The target was Mur ligase from Capnocytophaga.

Target sequence: MNIHFIVAPSTHLRPLMKELSSKHHITTLPEEMTSNTDCVVVDPHLSEHHPDLLQAQQLGLKLLSPAEFLYEYFKDKTRVVIAGEKGRQEVLARVLHTMAFYNKPLSYCLQQPIIGQQVHLEDTEFVLIEADAQSAALRPIVALITDIATTDSRDTYNAFISAITKGGILIYNEEDTSLSSIVEANENPIRKMEYHTPDFETHNDEIYLITPEGDLPLGKLSAASIGYIEAAKWVCQNMAIDEADFYEAMADYHL

Starting binder sequence: SRDWIEDLFKDLFPDISRRGLIALFRRIIPRDELKEWYEVWARAFEDDEDFQRFADEALDFLDDVDDGDDFDDELEDFFEDYRRR

The predicted pose of the binder on its target:
């Protein structure tokens, strides 16, 4: 494919562009945009009057947001989308660790590096995508929302939840009462899987998670971080990692 | 192998197959939660008459099956019986 990007120099999409260039022709300069360009990926924060955007429109090229592009590119994968203002990074780190611990191949597209690479693409069933609620066009199959961003409207989250593939899954923090209200009111026919802070004990300022297989030492963590472990557990279970295997990987995890 | 359940869903319901999710549901979803999943899928695919018939039979099976040690064998027999139609 010939894929043209109209993005800011500091865009978080550059690692994705580099990974795609191994199989596709990636261009960014206006003179490289021709009638042979298959699609144009446009940063949604750019001016609608941006000269490169106007050129793409004059050529009649297919224009995609980053989320729309990722949906088309990962159309045949199980899209696992991690959203929320806080805790995305902690959930993503634990999911990535767990999949690596069991040598499970995983494609991922993150907004910043967490464990090594920011983007990794291979022929896998699952793709793990870091996103925000503005990314409804991703059409998640499995979605996590950890909390509501104070700057986003209820309509933004409602659109994101409504865009989840019918028969898919939403994992959400029931302890965020505004989020719970939005999720409970949404009529999209999806599995709504609430999570909350699991039971734990504290000994000498160290956290011990109470599990069916015994207490799991987690070190010094905030209460919110304990909830993100529960969120990561549910994400991993929807990626074929059962609860006992997840906790074994968490025993190996270092913050 | 759980692969035959995924293949069964692809053969019966190619437009609504969630291969990874179906395998996960059998593997990691408690049997009480399987009922809720089939109710969700019945809503999601309400215009698919073949899926509606399957979902009704699956819900009846889940209502009738005991919580005994042979649940996985009974679930497999249910899918095998449906496949033979």
């Amino acid at each position: 494919m010939n894929i043209h990007f109209i993005v800011a120099p500091s865009t978080h999409l550059r690692p994705l562009m580099k990974e795609l260039s191994s199989k596709h022709h990636i261009t960014t300069l206006p003179e490289e945009m021709t009638s042979n360009t298959d699609c144009v990926v446009v940063d949604p924060h750019l001016s609608e009057h941006h000269p490169d955007l106007l050129q793409a429109q004059q050529l009649g090229l297919k224009l995609l947001s980053p989320a729309e592009f990722l949906y088309e590119y990962f159309k045949d994968k199980t899209r696992v989308v991690i959203a929320g203002e806080k805790g995305r990074q902690e959930v993503l780190a634990r999911v990535l660790h767990t999949m690596a611990f069991y040598n499970k191949p995983l494609s991922y597209c993150l907004q910043q590096p967490i464990i090594g690479q920011q983007v990794h693409l291979e022929d896998t069933e699952f793709v793990l995508i870091e996103a925000d609620a503005q990314s409804a066009a991703l059409r998640p199959i499995v979605a996590l929302i950890t909390d509501i961003a104070t700057t986003d409207s209820r309509d933004t989250y409602n659109a994101f939840i409504s865009a989840i593939t019918k028969g898919g899954i939403l994992i959400y923090n029931e302890e965020d009462t505004s989020l719970s209200s939005i999720v409970e009111a949404n009529e999209n026919p999806i599995r709504k899987m609430e999570y909350h802070t699991p039971d734990f004990e504290t000994h000498n300022d160290e956290i011990y998670l109470i599990t069916p297989e015994g207490d799991l030492p987690l070190g010094k963590l905030s209460a919110a971080s304990i909830g993100y472990i529960e969120a990561a557990k549910w994400v991993c279970q929807n990626m074929a990692i059962d609860e006992a295997d997840f906790y074994e990987a968490m025993a190996d995890y270092h913050l | 192998s759980r692969d035959w359940i995924e293949d069964l869903f692809k053969d019966l319901f190619p437009d609504i197959s969630r291969r990874g999710l179906i395998a996960l549901f059998r593997r990691i979803i408690p049997r009480d939660e399987l009922k809720e999943w089939y109710e969700v899928w019945a809503r999601a695919f309400e215009d698919d008459e073949d899926f509606q018939r399957f979902a009704d039979e699956a819900l009846d099976f889940l209502d009738d099956v005991d919580d005994g040690d042979d649940f996985d064998d009974e679930l497999e027999d249910f899918f095998e019986d449906y496949r033979r139609r």

All structures and changes in binding described here were predicted by computer, not measured in the lab.

W37T, in the binder's fourth helix, was predicted to leave it holding the target far more tightly. The tryptophan had rested against target I169 and R191, whereas threonine only grazed R191. The binder shifted: its G20 backbone hydrogen-bonded to target T78, and its L21 and L24 met target G167 and I169, respectively. Removing the bulky ring may have allowed this better seating. The swap was carried forward.

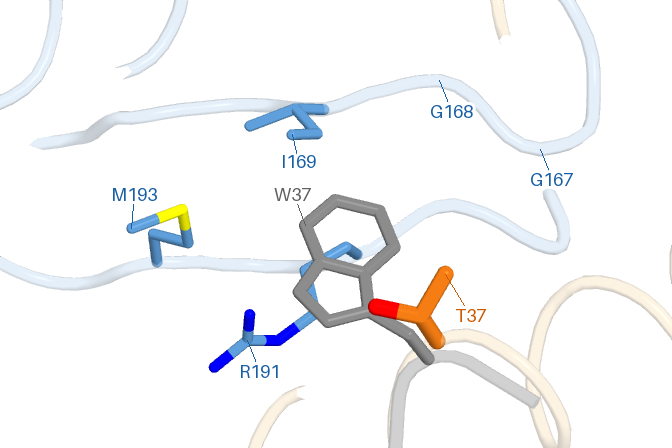
W37T near target G167, I169 and R191, with the old side chain gray, the new one orange and target residues blue. Only one of the repeated predictions is pictured each time, with dashes for its possible hydrogen bonds; only those that persist from model to model count as bonds in the text.

The computed affinity of the A23T variant, altered in helix 3, came out far behind that of the best design so far. Alanine had lain against target E125 and F126. Threonine instead touched and hydrogen-bonded to target T78, while binder R27 lost its packing against target Q237. The new bond apparently could not pay for accommodating a branched side chain.

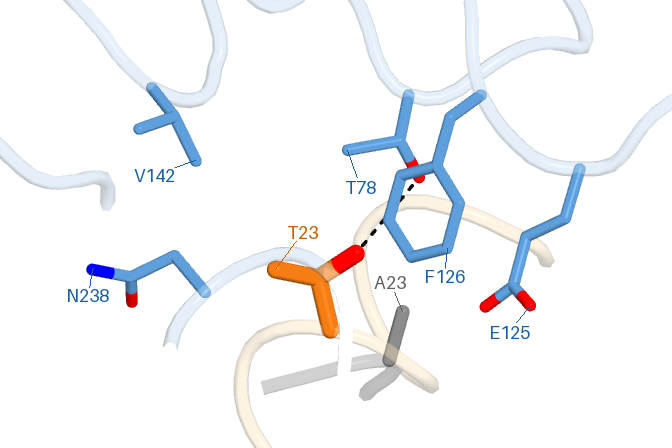
A23T among target T78, E125 and F126.

After R26Y, R27L and R43V, the modelled interface was much less stable. Binder R26, in helix 3, had formed a salt bridge with target E125, and R27, in the following loop, had hydrogen-bonded to the backbone of target Q237. Neither replacement found a lasting partner, although valine preserved the helix 4 contact with target P189. The binder moved, gaining a hydrogen bond from T37 to target R191 but losing its G20 and L24 contacts. The lost polar pairings were a plausible cause, though no swap was isolated.

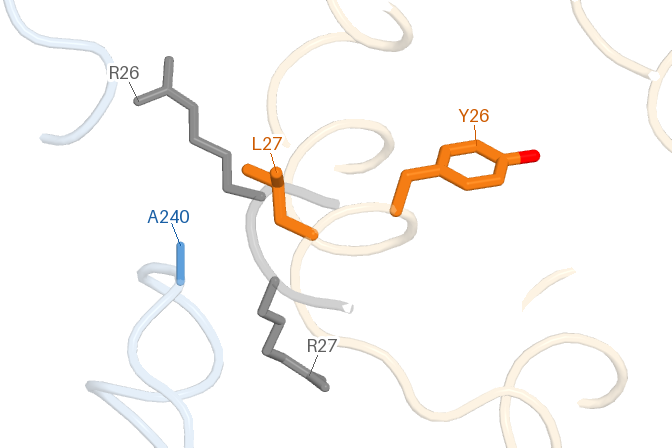
R26Y and R27L near target A240, with the old binder laid onto the new pose.

For the variant carrying E33Q, E36D and A44M, all in helix 4, predicted binding was far weaker than for the best design so far. Both glutamates had formed salt bridges with target R191, and the alanine had nestled against target K166 and P189. The variant could not be placed reliably, so its contacts were unknown. Lost charge, shorter reach and added bulk could each have contributed.

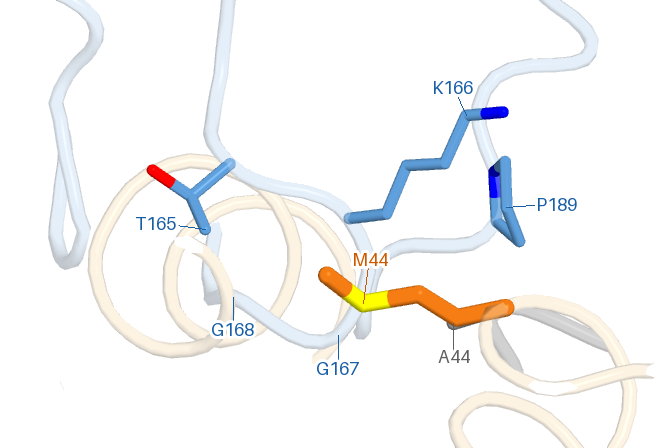
A44M near target K166 and P189, with the variant laid onto the earlier design's pose.

When A23Y was introduced, the modelled complex was much weaker. Where alanine had touched target E125 and F126, tyrosine lay against target F126 and A240 and hydrogen-bonded to the A240 backbone. These contacts alone did not explain the loss, though the ring may have been too large for a close fit.

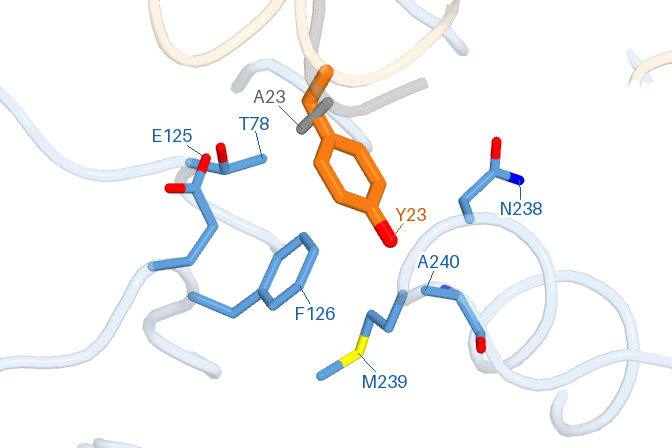
A23Y beside target E125, F126 and A240.

With S17Y, L21P and I28K in the binder, binding was expected to improve. Positions 17, in helix 2, and 28, in a loop, had no persistent target contact before or after. At loop position 21, leucine's contact with target G167 gave way to proline's with the hydrophobic I141 and I169. Binder I22 settled against target E125 and F126, A23 reached target N238, and binder E6 no longer sat near the like-charged E125, although the G20 and L24 contacts were lost. Proline may have stiffened the loop and repositioned helix 3, but its share of the gain was not isolated. All three swaps joined W37T in the best design so far.

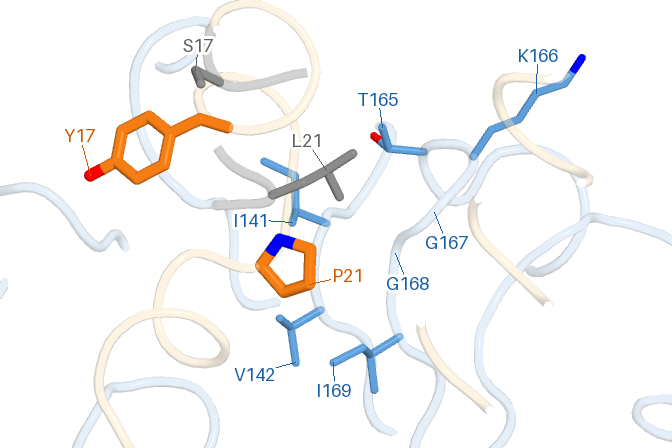
L21P and S17Y, shown with target I141, G167 and I169.

R19Q, I22N and R26D were predicted to loosen the binder's hold greatly. Position 19, in helix 2, remained at the fringe of target I141 and T165. Asparagine traded isoleucine's packing against target E125 and F126 for a hydrogen bond to E125. Aspartate could not keep arginine's salt bridge with that glutamate and scarcely reached target A240, which binder A23 also left. Both nonpolar packing and charge pairing seemed to suffer.

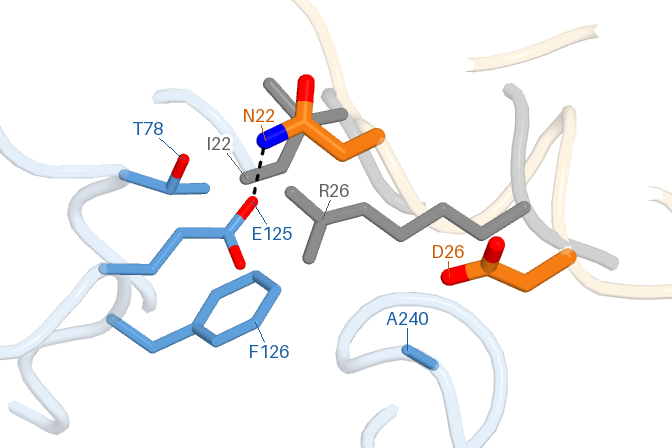
I22N and R26D with target E125, F126 and A240.

Set against the best design so far, the R27F variant came out behind in computed affinity. Arginine had hydrogen-bonded to target Q237, despite lying near the positive target R191. Phenylalanine removed that repulsion and touched target Q237, A240 and D242, but could not form the bond. Binder I22 also lost target F126, and A23 lost target M239 and A240, suggesting that the ring unsettled helix 3.

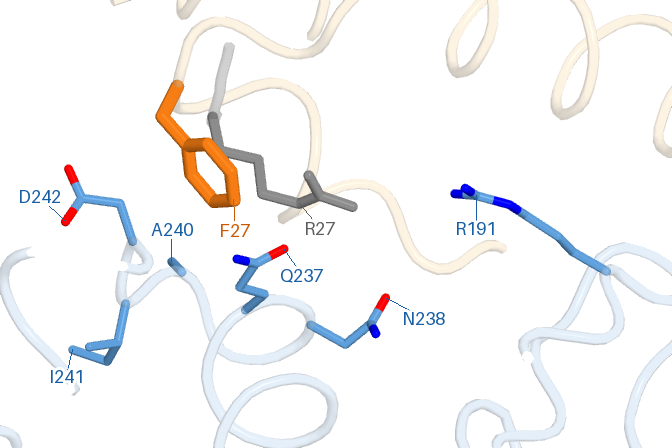
R27F near target R191, Q237, A240 and D242.

The interface after A23L, R43G and F45Y was predicted to be far less stable. Alanine had fitted against target N238, M239 and A240; leucine met target F126 and N238, and neighbouring binder I22 lost its packing. Glycine gave up most of arginine's contact with target P189. Tyrosine, in a loop where phenylalanine had only brushed the target, hydrogen-bonded to the backbone of target K166, apparently too small a gain to compensate.

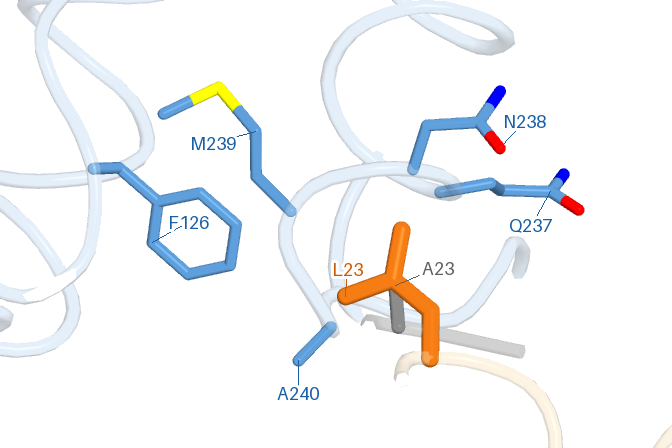
A23L among target F126, N238, M239 and A240.

The E36L variant had weaker predicted binding than the best design so far. Leucine still leaned on target R191, but the glutamate's salt bridge was gone, and a new hydrogen bond from binder R43 to the backbone of target E187 did not make up the difference. This suggested that charge mattered at position 36, beyond packing alone.

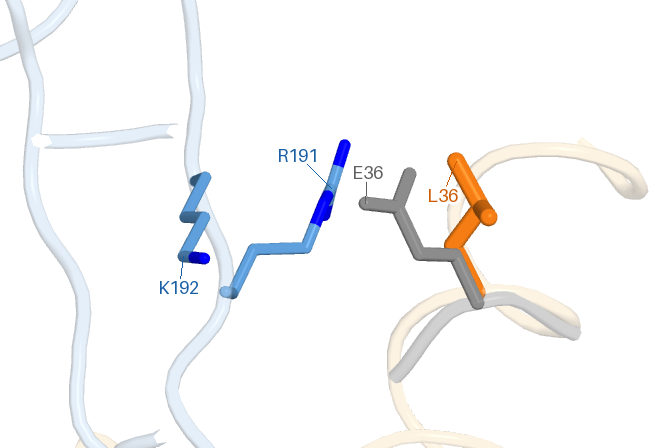
E36L beside target R191 and K192.

When A23F was introduced, the computed complex was weaker. Phenylalanine kept alanine's contact with target N238 but exchanged M239 and A240 for T78 and F126, while binder I22 came away from target E125 and F126. The ring seemed to win its contacts at its neighbour's expense.

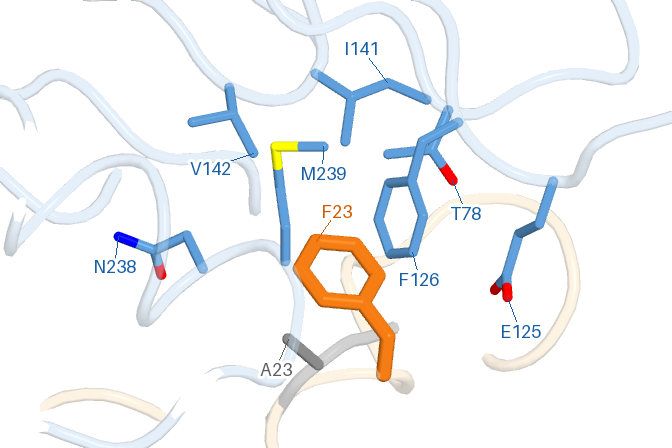
A23F with target T78, E125, F126 and N238.

With R19K in the binder, binding was expected to stay about the same. Lysine, like arginine, only skimmed target I141 and T165, so exchanging one positive side chain for another presumably disturbed little. The swap was not retained.

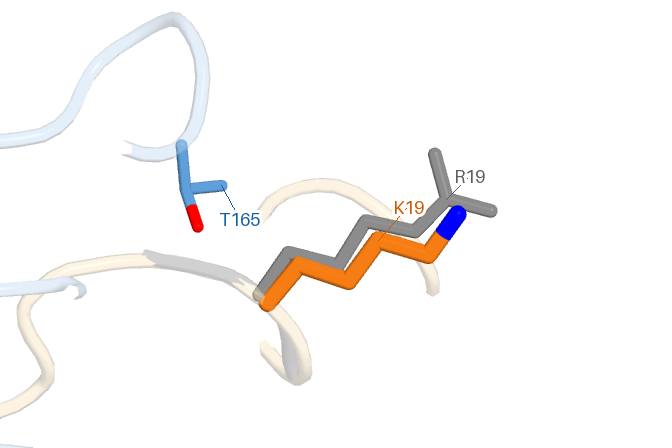
R19K near target T165.

I22H, R27L and W41G left the binder, by prediction, holding the target far less tightly. Histidine hardly reached target E125 and F126, where isoleucine had packed, and leucine lost arginine's hold on target Q237. In helix 4, the tryptophan had covered target G167 and hydrogen-bonded to its backbone, neither of which glycine did. Binder A23 also parted from target N238 and M239. The damage could have come from any of these patches.

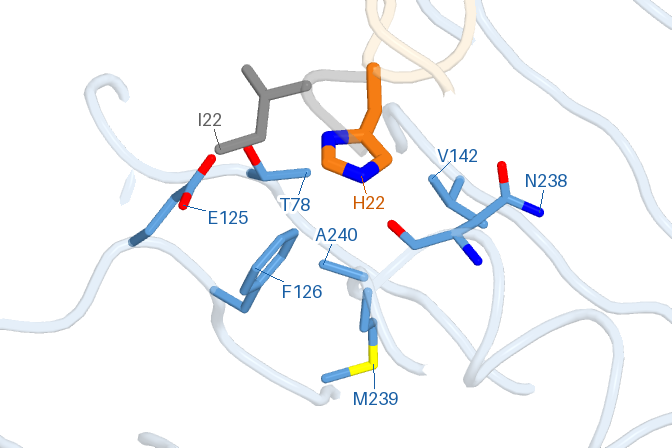
I22H near target E125, F126 and N238.

The predicted affinity of the variant with I22K, W41N and A44F fell far behind that of the best design so far. The original residues had touched target E125 and F126, G167, and K166 and P189, respectively. No dependable arrangement emerged for the new complex, so added charge, a missing indole ring and crowding remained only possible explanations.

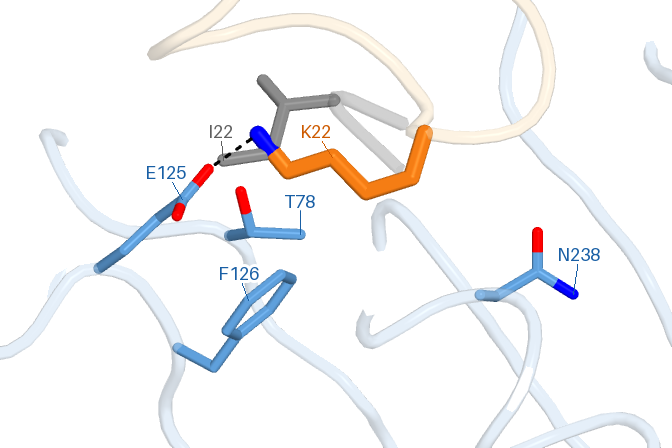
I22K with target T78, E125, F126 and N238.

After A23L, E33R and R43M, the modelled interface was much less stable. Leucine made only glancing contact around target N238 and A240, where alanine had sat closely, and methionine likewise loosened the contact with target P189. At binder position 33, a salt bridge with target R191 became a pairing of positive charges. Repulsion and poorer packing plausibly acted together.

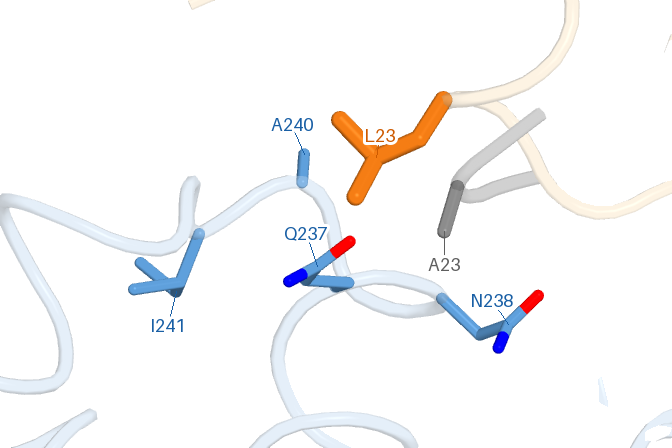
A23L near target Q237, N238 and A240, with the old binder laid onto the new pose.

For the variant with I22L, R27E and E33Q, computed binding was far weaker than for the best design so far. The binder shifted, position 22 let go of target E125 and F126, and position 27 left target Q237. Binder A23 lost target N238, M239 and A240, while glutamine offered target R191 a hydrogen bond in place of a salt bridge. Helix 3 appeared to have lost much of its grip, though no single swap could be blamed.

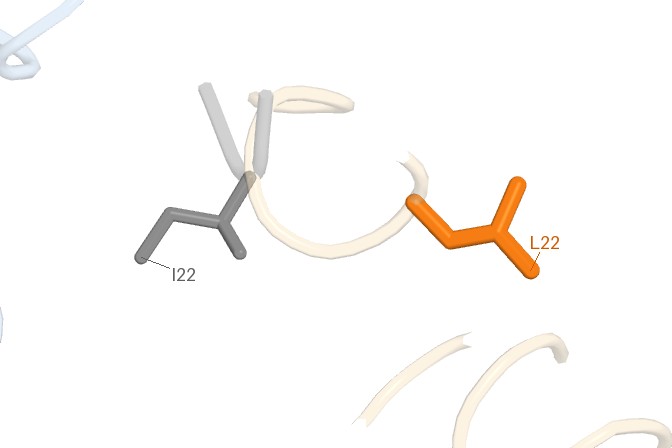
I22L, with the old binder laid onto the new pose and no target residue near enough to be drawn.

The best design overall carried S17Y, L21P, I28K and W37T. Its interface was modelled with confidence, and its predicted binding was far stronger than that of the starting binder.

Final binder sequence: SRDWIEDLFKDLFPDIYRRGPIALFRRKIPRDELKETYEVWARAFEDDEDFQRFADEALDFLDDVDDGDDFDDELEDFFEDYRRR

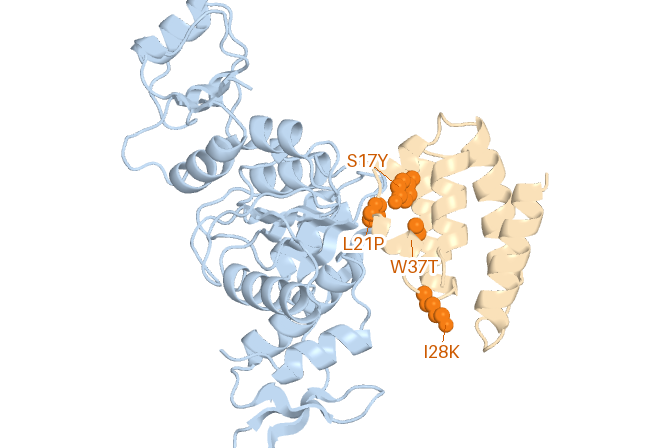
The whole final complex, with the target pale blue, the binder pale orange and side chains that differ from the start as orange spheres.

The predictions favoured a binder that engaged this target in two regions. Around helix 3, they favoured compact nonpolar side chains: P21 against target I141 and I169, I22 against target E125 and F126, and A23 against target N238, M239 and A240. Every variant with a larger residue at position 23 fared worse, even when it added a hydrogen bond. Beside these, binder R26 paired with target E125 and R27 hydrogen-bonded to target Q237.

Along helix 4, the favoured pattern placed the acidic E33 and E36 beside target R191, with threonine rather than bulky tryptophan at position 37. Binder W41 bonded to the backbone of target G167, while V40, R43 and the small A44 gathered around target P189. Single swaps supported the preferences at positions 23, 27, 36 and 37; the others rested on combined swaps or modelled contacts alone. The changes to avoid, by these predictions, were adding bulk at 23 or 37, removing the charged partners of target E125 and R191, and giving up the contacts of binder I22, R27 and W41.